Designing a minibinder for a VOC domain-containing protein

The target is a VOC domain-containing protein from a Chloroflexota bacterium, possibly one domain of it. The site includes its W43 and F44, a strand edge from G59 to C63, F107 and a helix beginning near I112. All structures and changes in binding here are computed, not measured.

Target sequence: MIKAVSALRLAVADVERSLNFYKQLGFQEIPGDGPAREVRSNWFRIRLEKRESERGSTGLRVCISVDDVDDYAKHLKSKRIRISREAAGKSEELVIADPDGYSLLFFATKGIAQKGEASHRPRS

Starting binder, 65 residues: SREEELLAEARRLARAWVEENFPEIRRRPFEIIVPEIEGDIINFLAIYRSDGFLNVMPLTMEVEQ

Folding the sequences together gives this model.
């Protein structure tokens, strides 16, 4: 049985550069003094660790909900972060790369049900 | 144990919620990882492969009584 999930661990070339990047995205820094650093968004944590090899990860994508895609796009542009979109005419998602090439996708939570209605249980 | 039963139920609820709200995930094998339950809130990861990526999607749902 998995007891807890600690953090998504990302191997990065430059921990301080990545820390600043994720802070620009709106992640909050978790205080610490070790060589590895952590950031979080709500309950979700990312641990940034110095890469031992010359190649970072490819093929990993983190998909993060935001309140409004258009507002978040403006935020990213204000930080001069390059945005690539998946397809023309699909403005419901934003795709960016972090400094090491990890893919990040942002989508809106509008129109997604916030409550699980599929199950009925007695009140405790 | 009661904790194991609560986590198993949380995984079932999260899976159903993902199937209802994310058709692109529903069509694929996917995993649900629930690290913990806080009252009526389930925080979880949905993990699936699509478009050449391993996708990790952190999500939060509320459970109605």
């Amino acid at each position: 049985m998995i007891k807890a999930v600690s953090a998504l661990r990302l191997a990065v070339a430059d921990v301080e550069r990545s820390l600043n990047f994720y802070k620009q995205l709106g992640f909050q820094e978790i205080p610490g003094d070790g060589p590895a650093r952590e950031v979080r968004s709500n309950w979700f944590r990312i641990r940034l660790e110095k890469r031992e090899s010359e190649r970072g990860s490819t093929g990993l994508r983190v998909c993060i909900s935001v309140d409004d895609v258009d507002d978040y796009a403006k935020h990213l542009k204000s930080k001069r972060i390059r945005i690539s979109r998946e397809a023309a005419g699909k403005s419901e998602e934003l795709v960016i790369a972090d400094p090491d090439g990890y893919s990040l996708l942002f989508f809106a939570t509008k129109g997604i049900a916030q409550k699980g209605e599929a199950s009925h249980r007695p009140r405790s | 144990s009661r904790e194991e039963e609560l986590l198993a139920e949380a995984r079932r609820l999260a899976r159903a919620w993902v199937e209802e709200n994310f058709p692109e995930i529903r069509r694929r094998p996917f995993e649900i990882i629930v690290p913990e339950i806080e009252g009526d809130i389930i925080n979880f990861l949905a993990i699936y492969r699509s478009d050449g990526f391993l996708n990790v999607m952190p999500l939060t749902m509320e459970v109605e009584q």

Each variant is built on and compared with the working design, the best so far. Residues belong to the binder unless marked as the target's.

1. Q: Take L to A at position 45, F to L at position 53 and V to I at position 56. L45 packs against target W43 and F44, F53 covers target G59 to R61 and S103, and V56 pairs backbones with target R61 and C63. Does predicted binding drop? A: No, it holds about steady, and the starting design stays. A45 and L53 touch less, but I56 reaches target L60 and D51 gains a salt bridge to target R61, perhaps compensating.

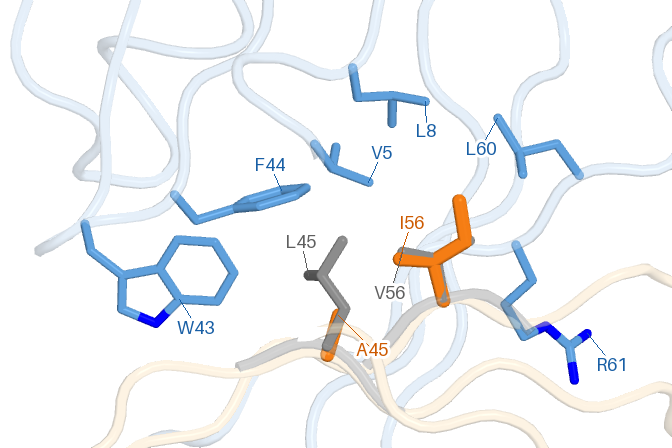
V56I and L45A near target W43, F44 and L60, with old side chains gray, new ones orange and target residues blue. Dashes in these pictures mark polar contacts in a single prediction; the text goes by what most predictions agree on, which may be fewer bonds.

2. Q: Consider E to F at position 9, L to P at position 54 and L to K at position 59. E9 and L59 graze the target, while L54 pairs backbones with target G59 and R61. Should we expect improvement? A: No, expect a steep decline. No reliable binding arrangement emerges. Proline lacks a backbone NH and may break the strand pairing.

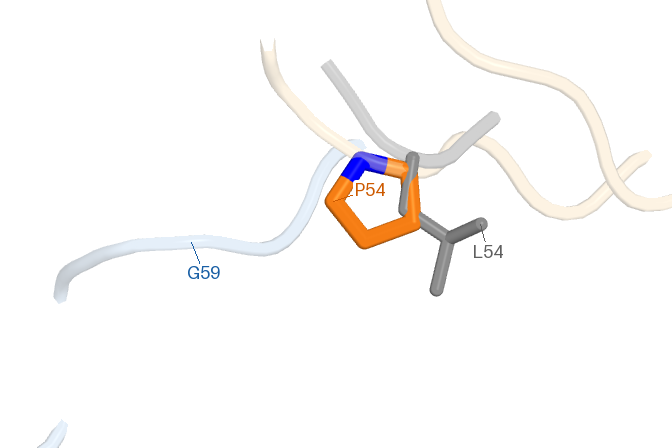
L54P beside target G59.

3. Q: Make L to I at position 13, L to F at position 45, T to V at position 60 and E to L at position 64. L13 grazes target S119, L45 contacts target W43 and F44, T60 hydrogen-bonds to target W43, and E64 meets target K115. What is the predicted net effect? A: A large loss. The binder shifts, F45 additionally touches target V5, and L64 loses contact. V60 lacks threonine's hydroxyl, and the missing hydrogen bond may contribute.

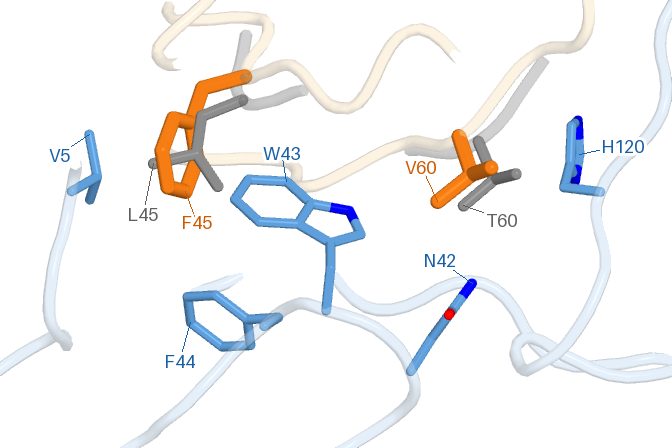
L45F and T60V near target V5, W43 and F44.

4. Q: Take W to F at position 17, N to I at position 43, F to W at position 44 and F to D at position 53. W17 hydrogen-bonds to target A113's backbone, N43 and (faintly) F44 touch target W43, and F53 covers target G59 to R61. Is the prediction gain, loss or neutral? A: Loss, a large one, with no dependable placement. Aspartate may suit position 53's packing role poorly, and F17 has no ring NH to donate.

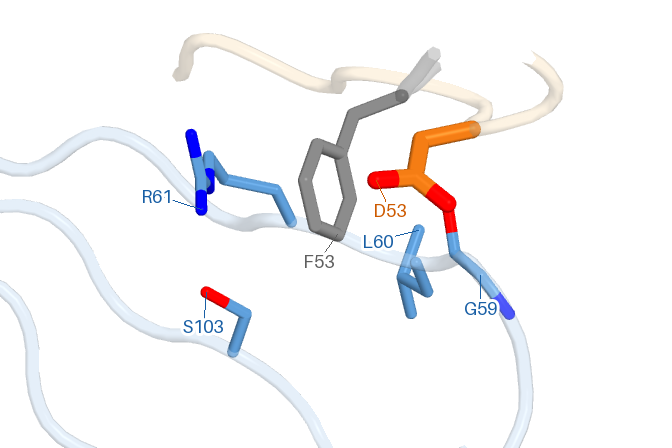
F53D near target G59, L60, R61 and S103.

5. Q: Try E to D at position 9, I to L at position 33 and F to Y at position 53. E9 and I33 brush target S119 and V5 respectively, and F53 lies over the target's strand edge. Is predicted binding up, down or flat? A: Roughly flat, so nothing carries forward. Y53 keeps phenylalanine's contacts, suggesting room for a hydroxyl. N21's hydrogen bond to target A113 disappears at little apparent cost.

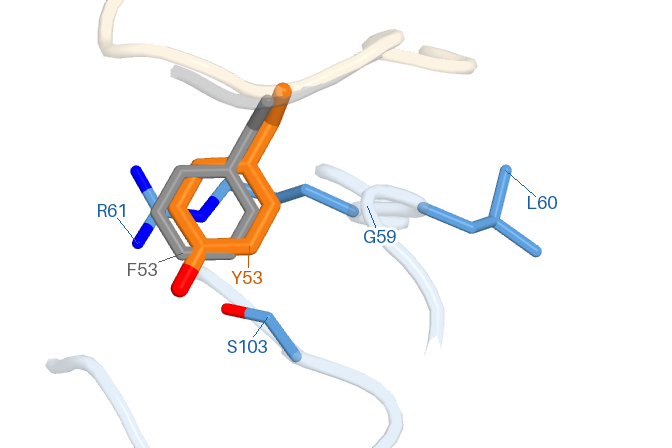
F53Y near target G59, L60, R61 and S103.

6. Q: Consider F to Y at position 22, L to W at position 54 and M to I at position 57. F22 contacts target F107 and I112, L54 pairs with the target's strand, and M57 contacts target C63 and F107. Is stronger binding predicted? A: No, it weakens. W54 and I57 keep their contacts, but the binder shifts, Y22 leaves target I112, and hydrogen bonds to target A113 and G116 vanish. Loosening at the target's helix may explain the loss.

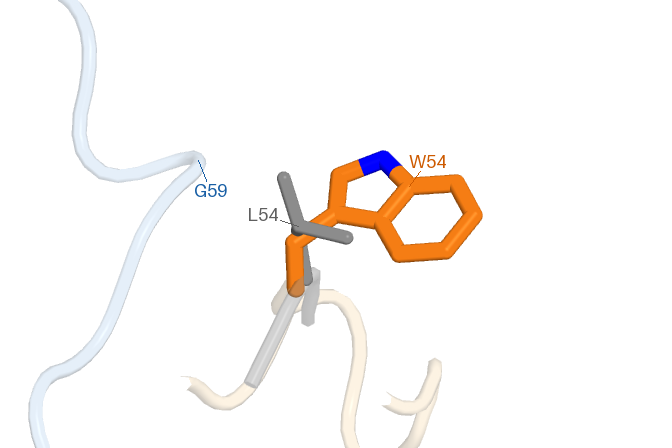
L54W beside target G59.

7. Q: Take I to V at position 33, V to I at position 34, F to L at position 53 and M to R at position 57. I33 grazes target V5, V34 has no stable contact, F53 covers the target's strand edge, and M57 contacts target C63 and F107. Does predicted binding drop? A: No, it climbs, and this becomes the working design. R57 keeps methionine's packing, and L53 still meets target G59 and R61. D51 gains a salt bridge to target R61, and N43 a hydrogen bond to target W43. These may help, though that bridge also forms in variants 1 and 6 without a gain.

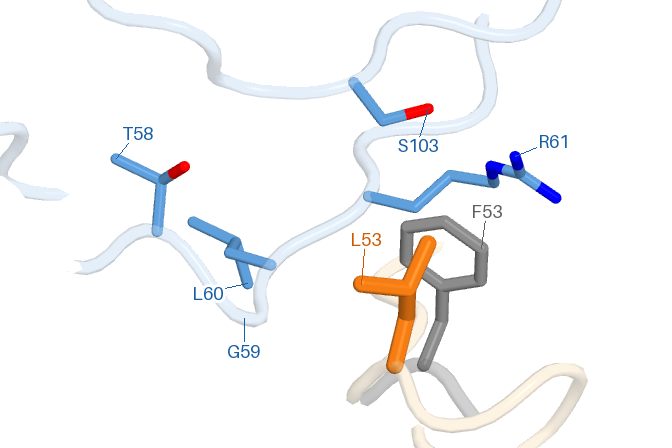
F53L near target G59, L60 and R61.

8. Q: Make N to W at position 43, L to I at position 45 and D to N at position 51. N43 hydrogen-bonds to target W43, L45 contacts target W43 and F44, and D51 bridges to target R61. Should we expect improvement? A: No, expect a sharp decline. Positions 43 and 45 still pack, but the hydrogen bond goes and uncharged N51 loses contact. Those polar losses are plausible causes.

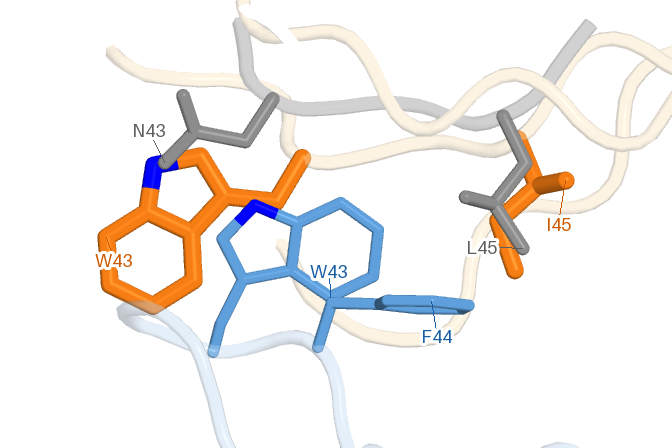
L45I and N43W beside target W43 and F44.

9. Q: Try W to Y at position 17, N to Q at position 43, D to N at position 51 and E to K at position 64. W17 rests on target I112, N43 bonds to target W43, D51 bridges to target R61, and E64 skims target K115 and E117. What is the predicted net effect? A: A heavy loss. Y17 hydrogen-bonds to target A113 and K64 bridges to target E117, but the bonds at positions 43 and 51 disappear again and seem to matter more.

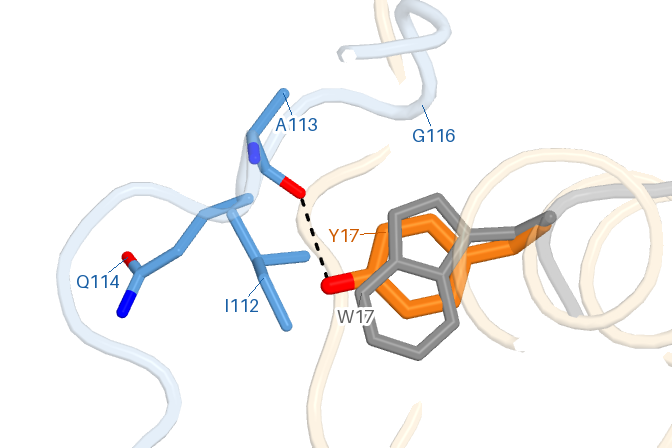
W17Y near target I112, A113 and Q114.

10. Q: Consider P to R at position 58, M to R at position 61 and Q to E at position 65. P58 nestles against target W43, F44 and I64, M61 grazes target Q114, and Q65 has no stable contact. Is the prediction gain, loss or neutral? A: A large loss, with no trustworthy complex. Arginine is probably too long and charged for the hydrophobic spot at position 58.

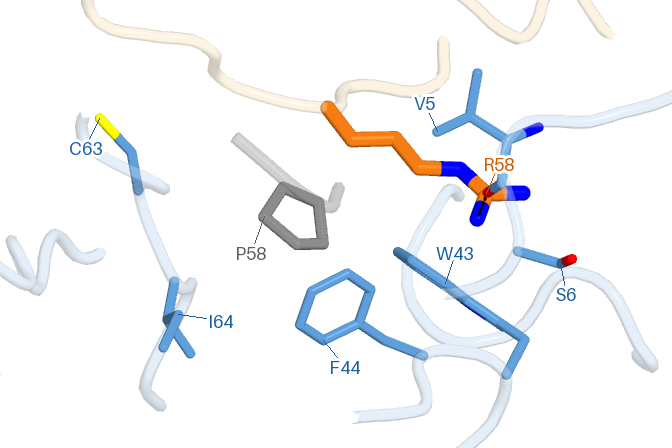
P58R near target W43, F44 and I64.

11. Q: Take P to V at position 35, E to D at position 38 and P to A at position 58. Both prolines contact target W43, P58 also meets target F44 and I64, and E38 has no stable contact. Is predicted binding up, down or flat? A: Up, and this becomes the working design. V35 pairs backbones with target A4 and V5, and A58 with target C63. D38 reaches target M1, E36 meets target K3, and E3 and L6 meet target I2. Replacing prolines frees backbone NH groups, which probably extends strand pairing, though no change is tested alone.

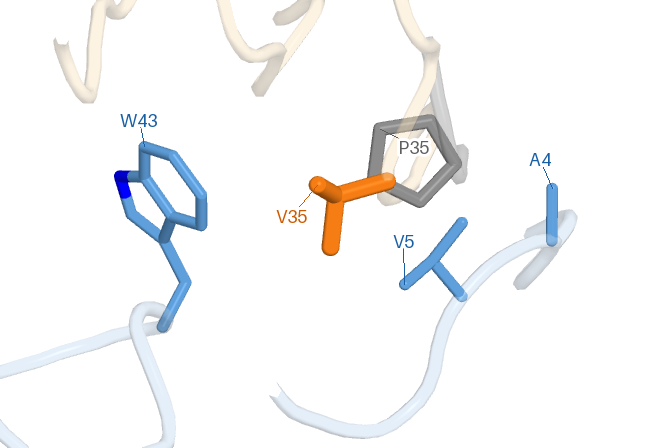
P35V near target A4, V5 and W43.

12. Q: Make E to Y at position 36, L to V at position 54, A to S at position 58 and E to R at position 62. E36 bridges to target K3, L54 pairs with the target's strand and touches its L60, A58 contacts target W43, F44 and C63, and E62 grazes target Q114. Is stronger binding predicted? A: No, it weakens greatly. Y36 meets target W43 instead, V54 leaves target L60, and S58 retains only target F44. Contacts with target I2 and A4 also go, suggesting the target's N-terminus comes loose.

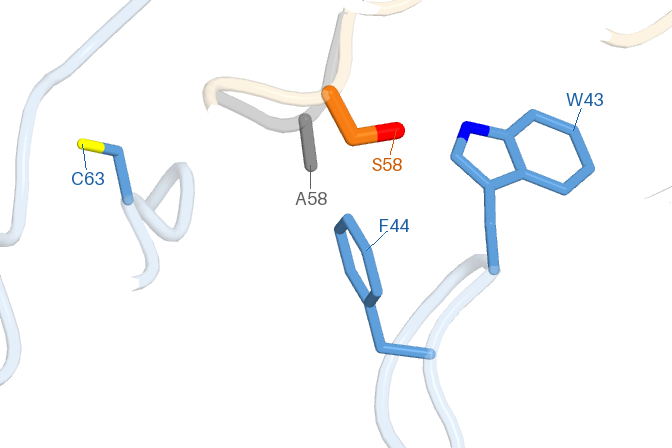
A58S near target W43, F44 and C63.

13. Q: Try A to N at position 16, D to E at position 51, N to L at position 55 and T to I at position 60. A16 has no stable contact, D51 bridges to target R61 and R85, N55 lies against target R61, and T60 bonds to target W43. Does predicted binding drop? A: Yes, steeply, and the model cannot place the binder reliably. I60, like valine earlier, lacks a hydroxyl, but the cause remains uncertain.

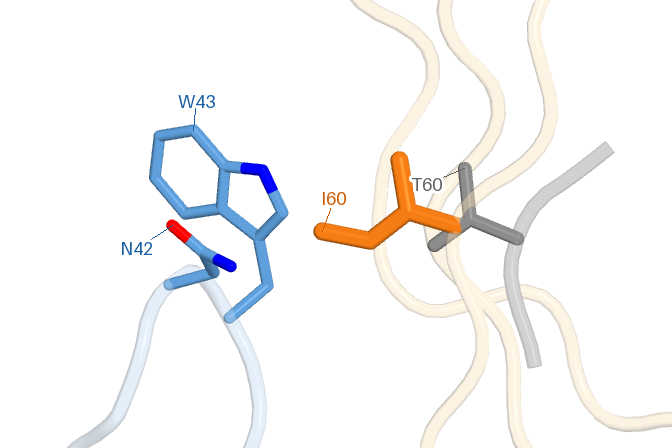
T60I near target N42 and W43.

14. Q: Consider A to M at position 16, R to E at position 57, A to V at position 58 and E to M at position 64. A16 and E64 make little or no contact, R57 now bridges to target E93, and A58 sits against target W43 and F44. Should we expect improvement? A: No, expect a large decline. V58 keeps its contacts, and E57 still packs but loses the bridge, possibly repelling target E93. Contacts with target I2 and I112 also disappear.

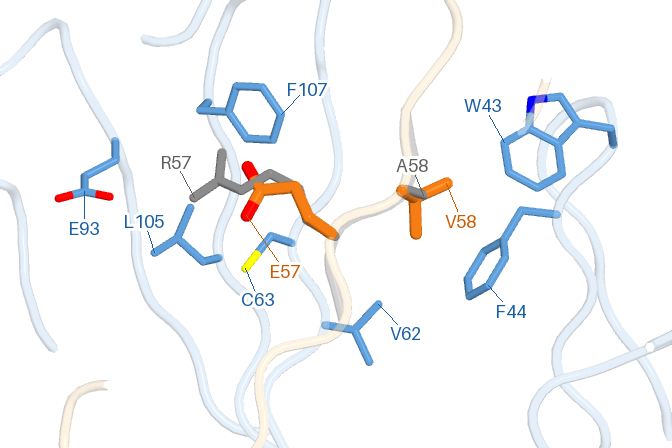
A58V and R57E near target W43, F44, E93 and F107.

15. Q: Take F to Q at position 44, L to F at position 45, L to A at position 53 and R to V at position 57. F44 grazes target W43, L45 contacts target W43 and F44, L53 contacts target G59 and R61, and R57 bridges to target E93. What is the predicted net effect? A: A severe loss, with no credible placement. Shortening positions 53 and 57 may strip away packing and charge pairing together.

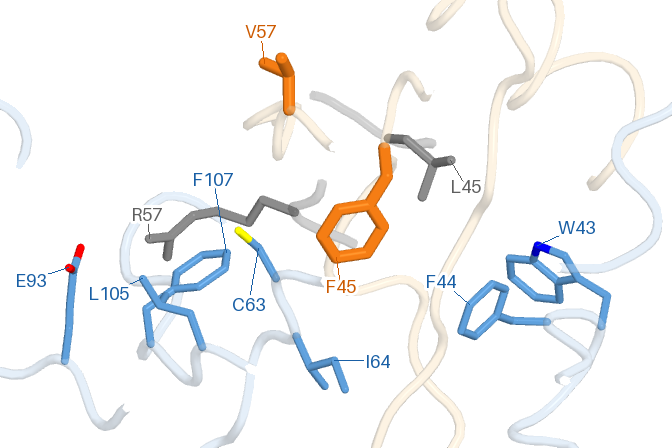
L45F and R57V near target W43, F44, E93 and F107.

16. Q: Make A to G at position 16, I to S at position 34, E to I at position 36 and D to Y at position 51. A16 has no stable contact, I34 brushes target A4 and V5, E36 bridges to target K3, and D51 to target R61 and R85. Is the prediction gain, loss or neutral? A: A large loss. S34 hydrogen-bonds to target V5, but the binder shifts and loses contacts with target I2 and A4. Removing both acids, and their salt bridges, is a likely cause.

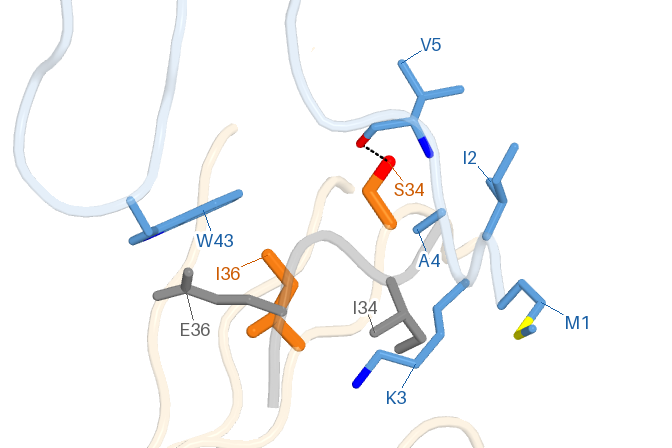
E36I and I34S near target K3, A4, V5 and W43.

17. Q: Try A to M at position 16, W to V at position 17, E to F at position 36 and R to M at position 57. A16 has no stable contact, W17 rests on target I112, E36 bridges to target K3, and R57 to target E93. Is predicted binding up, down or flat? A: Far down. V17 meets target A113, F36 meets target W43, and M57 packs without a bridge. As with every replacement of E36, contacts with target I2 and A4 go, suggesting this acid helps anchor that segment.

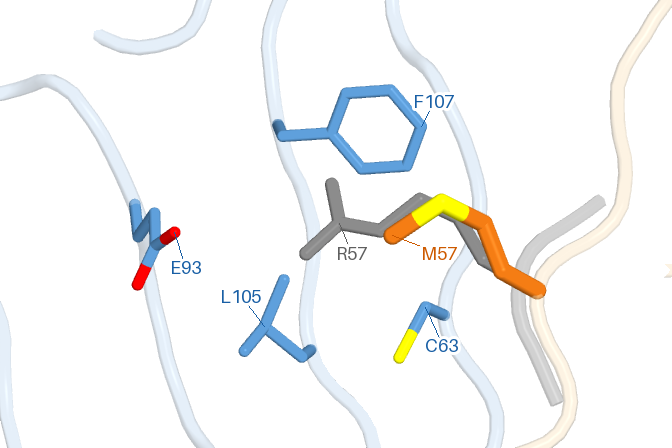
R57M near target C63, E93 and F107.

The best design is variant 11, which includes variant 7's changes. It is predicted to bind far better than the start, with a confidently modelled interface.

Final binder: SREEELLAEARRLARAWVEENFPEIRRRPFEIVIVEIDGDIINFLAIYRSDGLLNVRALTMEVEQ

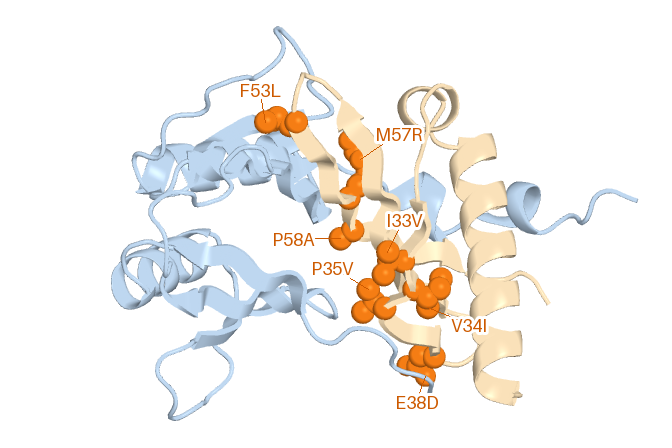
The final complex, target pale blue and binder pale orange, with side chains that differ from the start as orange spheres.

What does this target want? Since changes come in groups, single-position preferences are inferences. The predictions favor backbone pairing along two stretches: binder positions 54, 56 and 58 with target G59, R61 and C63, and positions 35 and 37 with the target's N-terminus. They favor valine at 35 and a small, nonpolar alanine at 58, with no proline at 35, 54 or 58.

Around target W43 and F44, they favor leucine at 45 and hydrogen bonding from N43 and T60. Position 53 accepts leucine or an aromatic ring, and W17 and F22 supply hydrophobic cover for target I112. The favored charges are E36 for target K3, D51 for target R61 and R85, and R57, which also packs against target C63 and F107, for target E93. The predictions argue against trading these polar partners for hydrophobic side chains, and against phenylalanine at 45, aspartate or alanine at 53, and arginine at 58.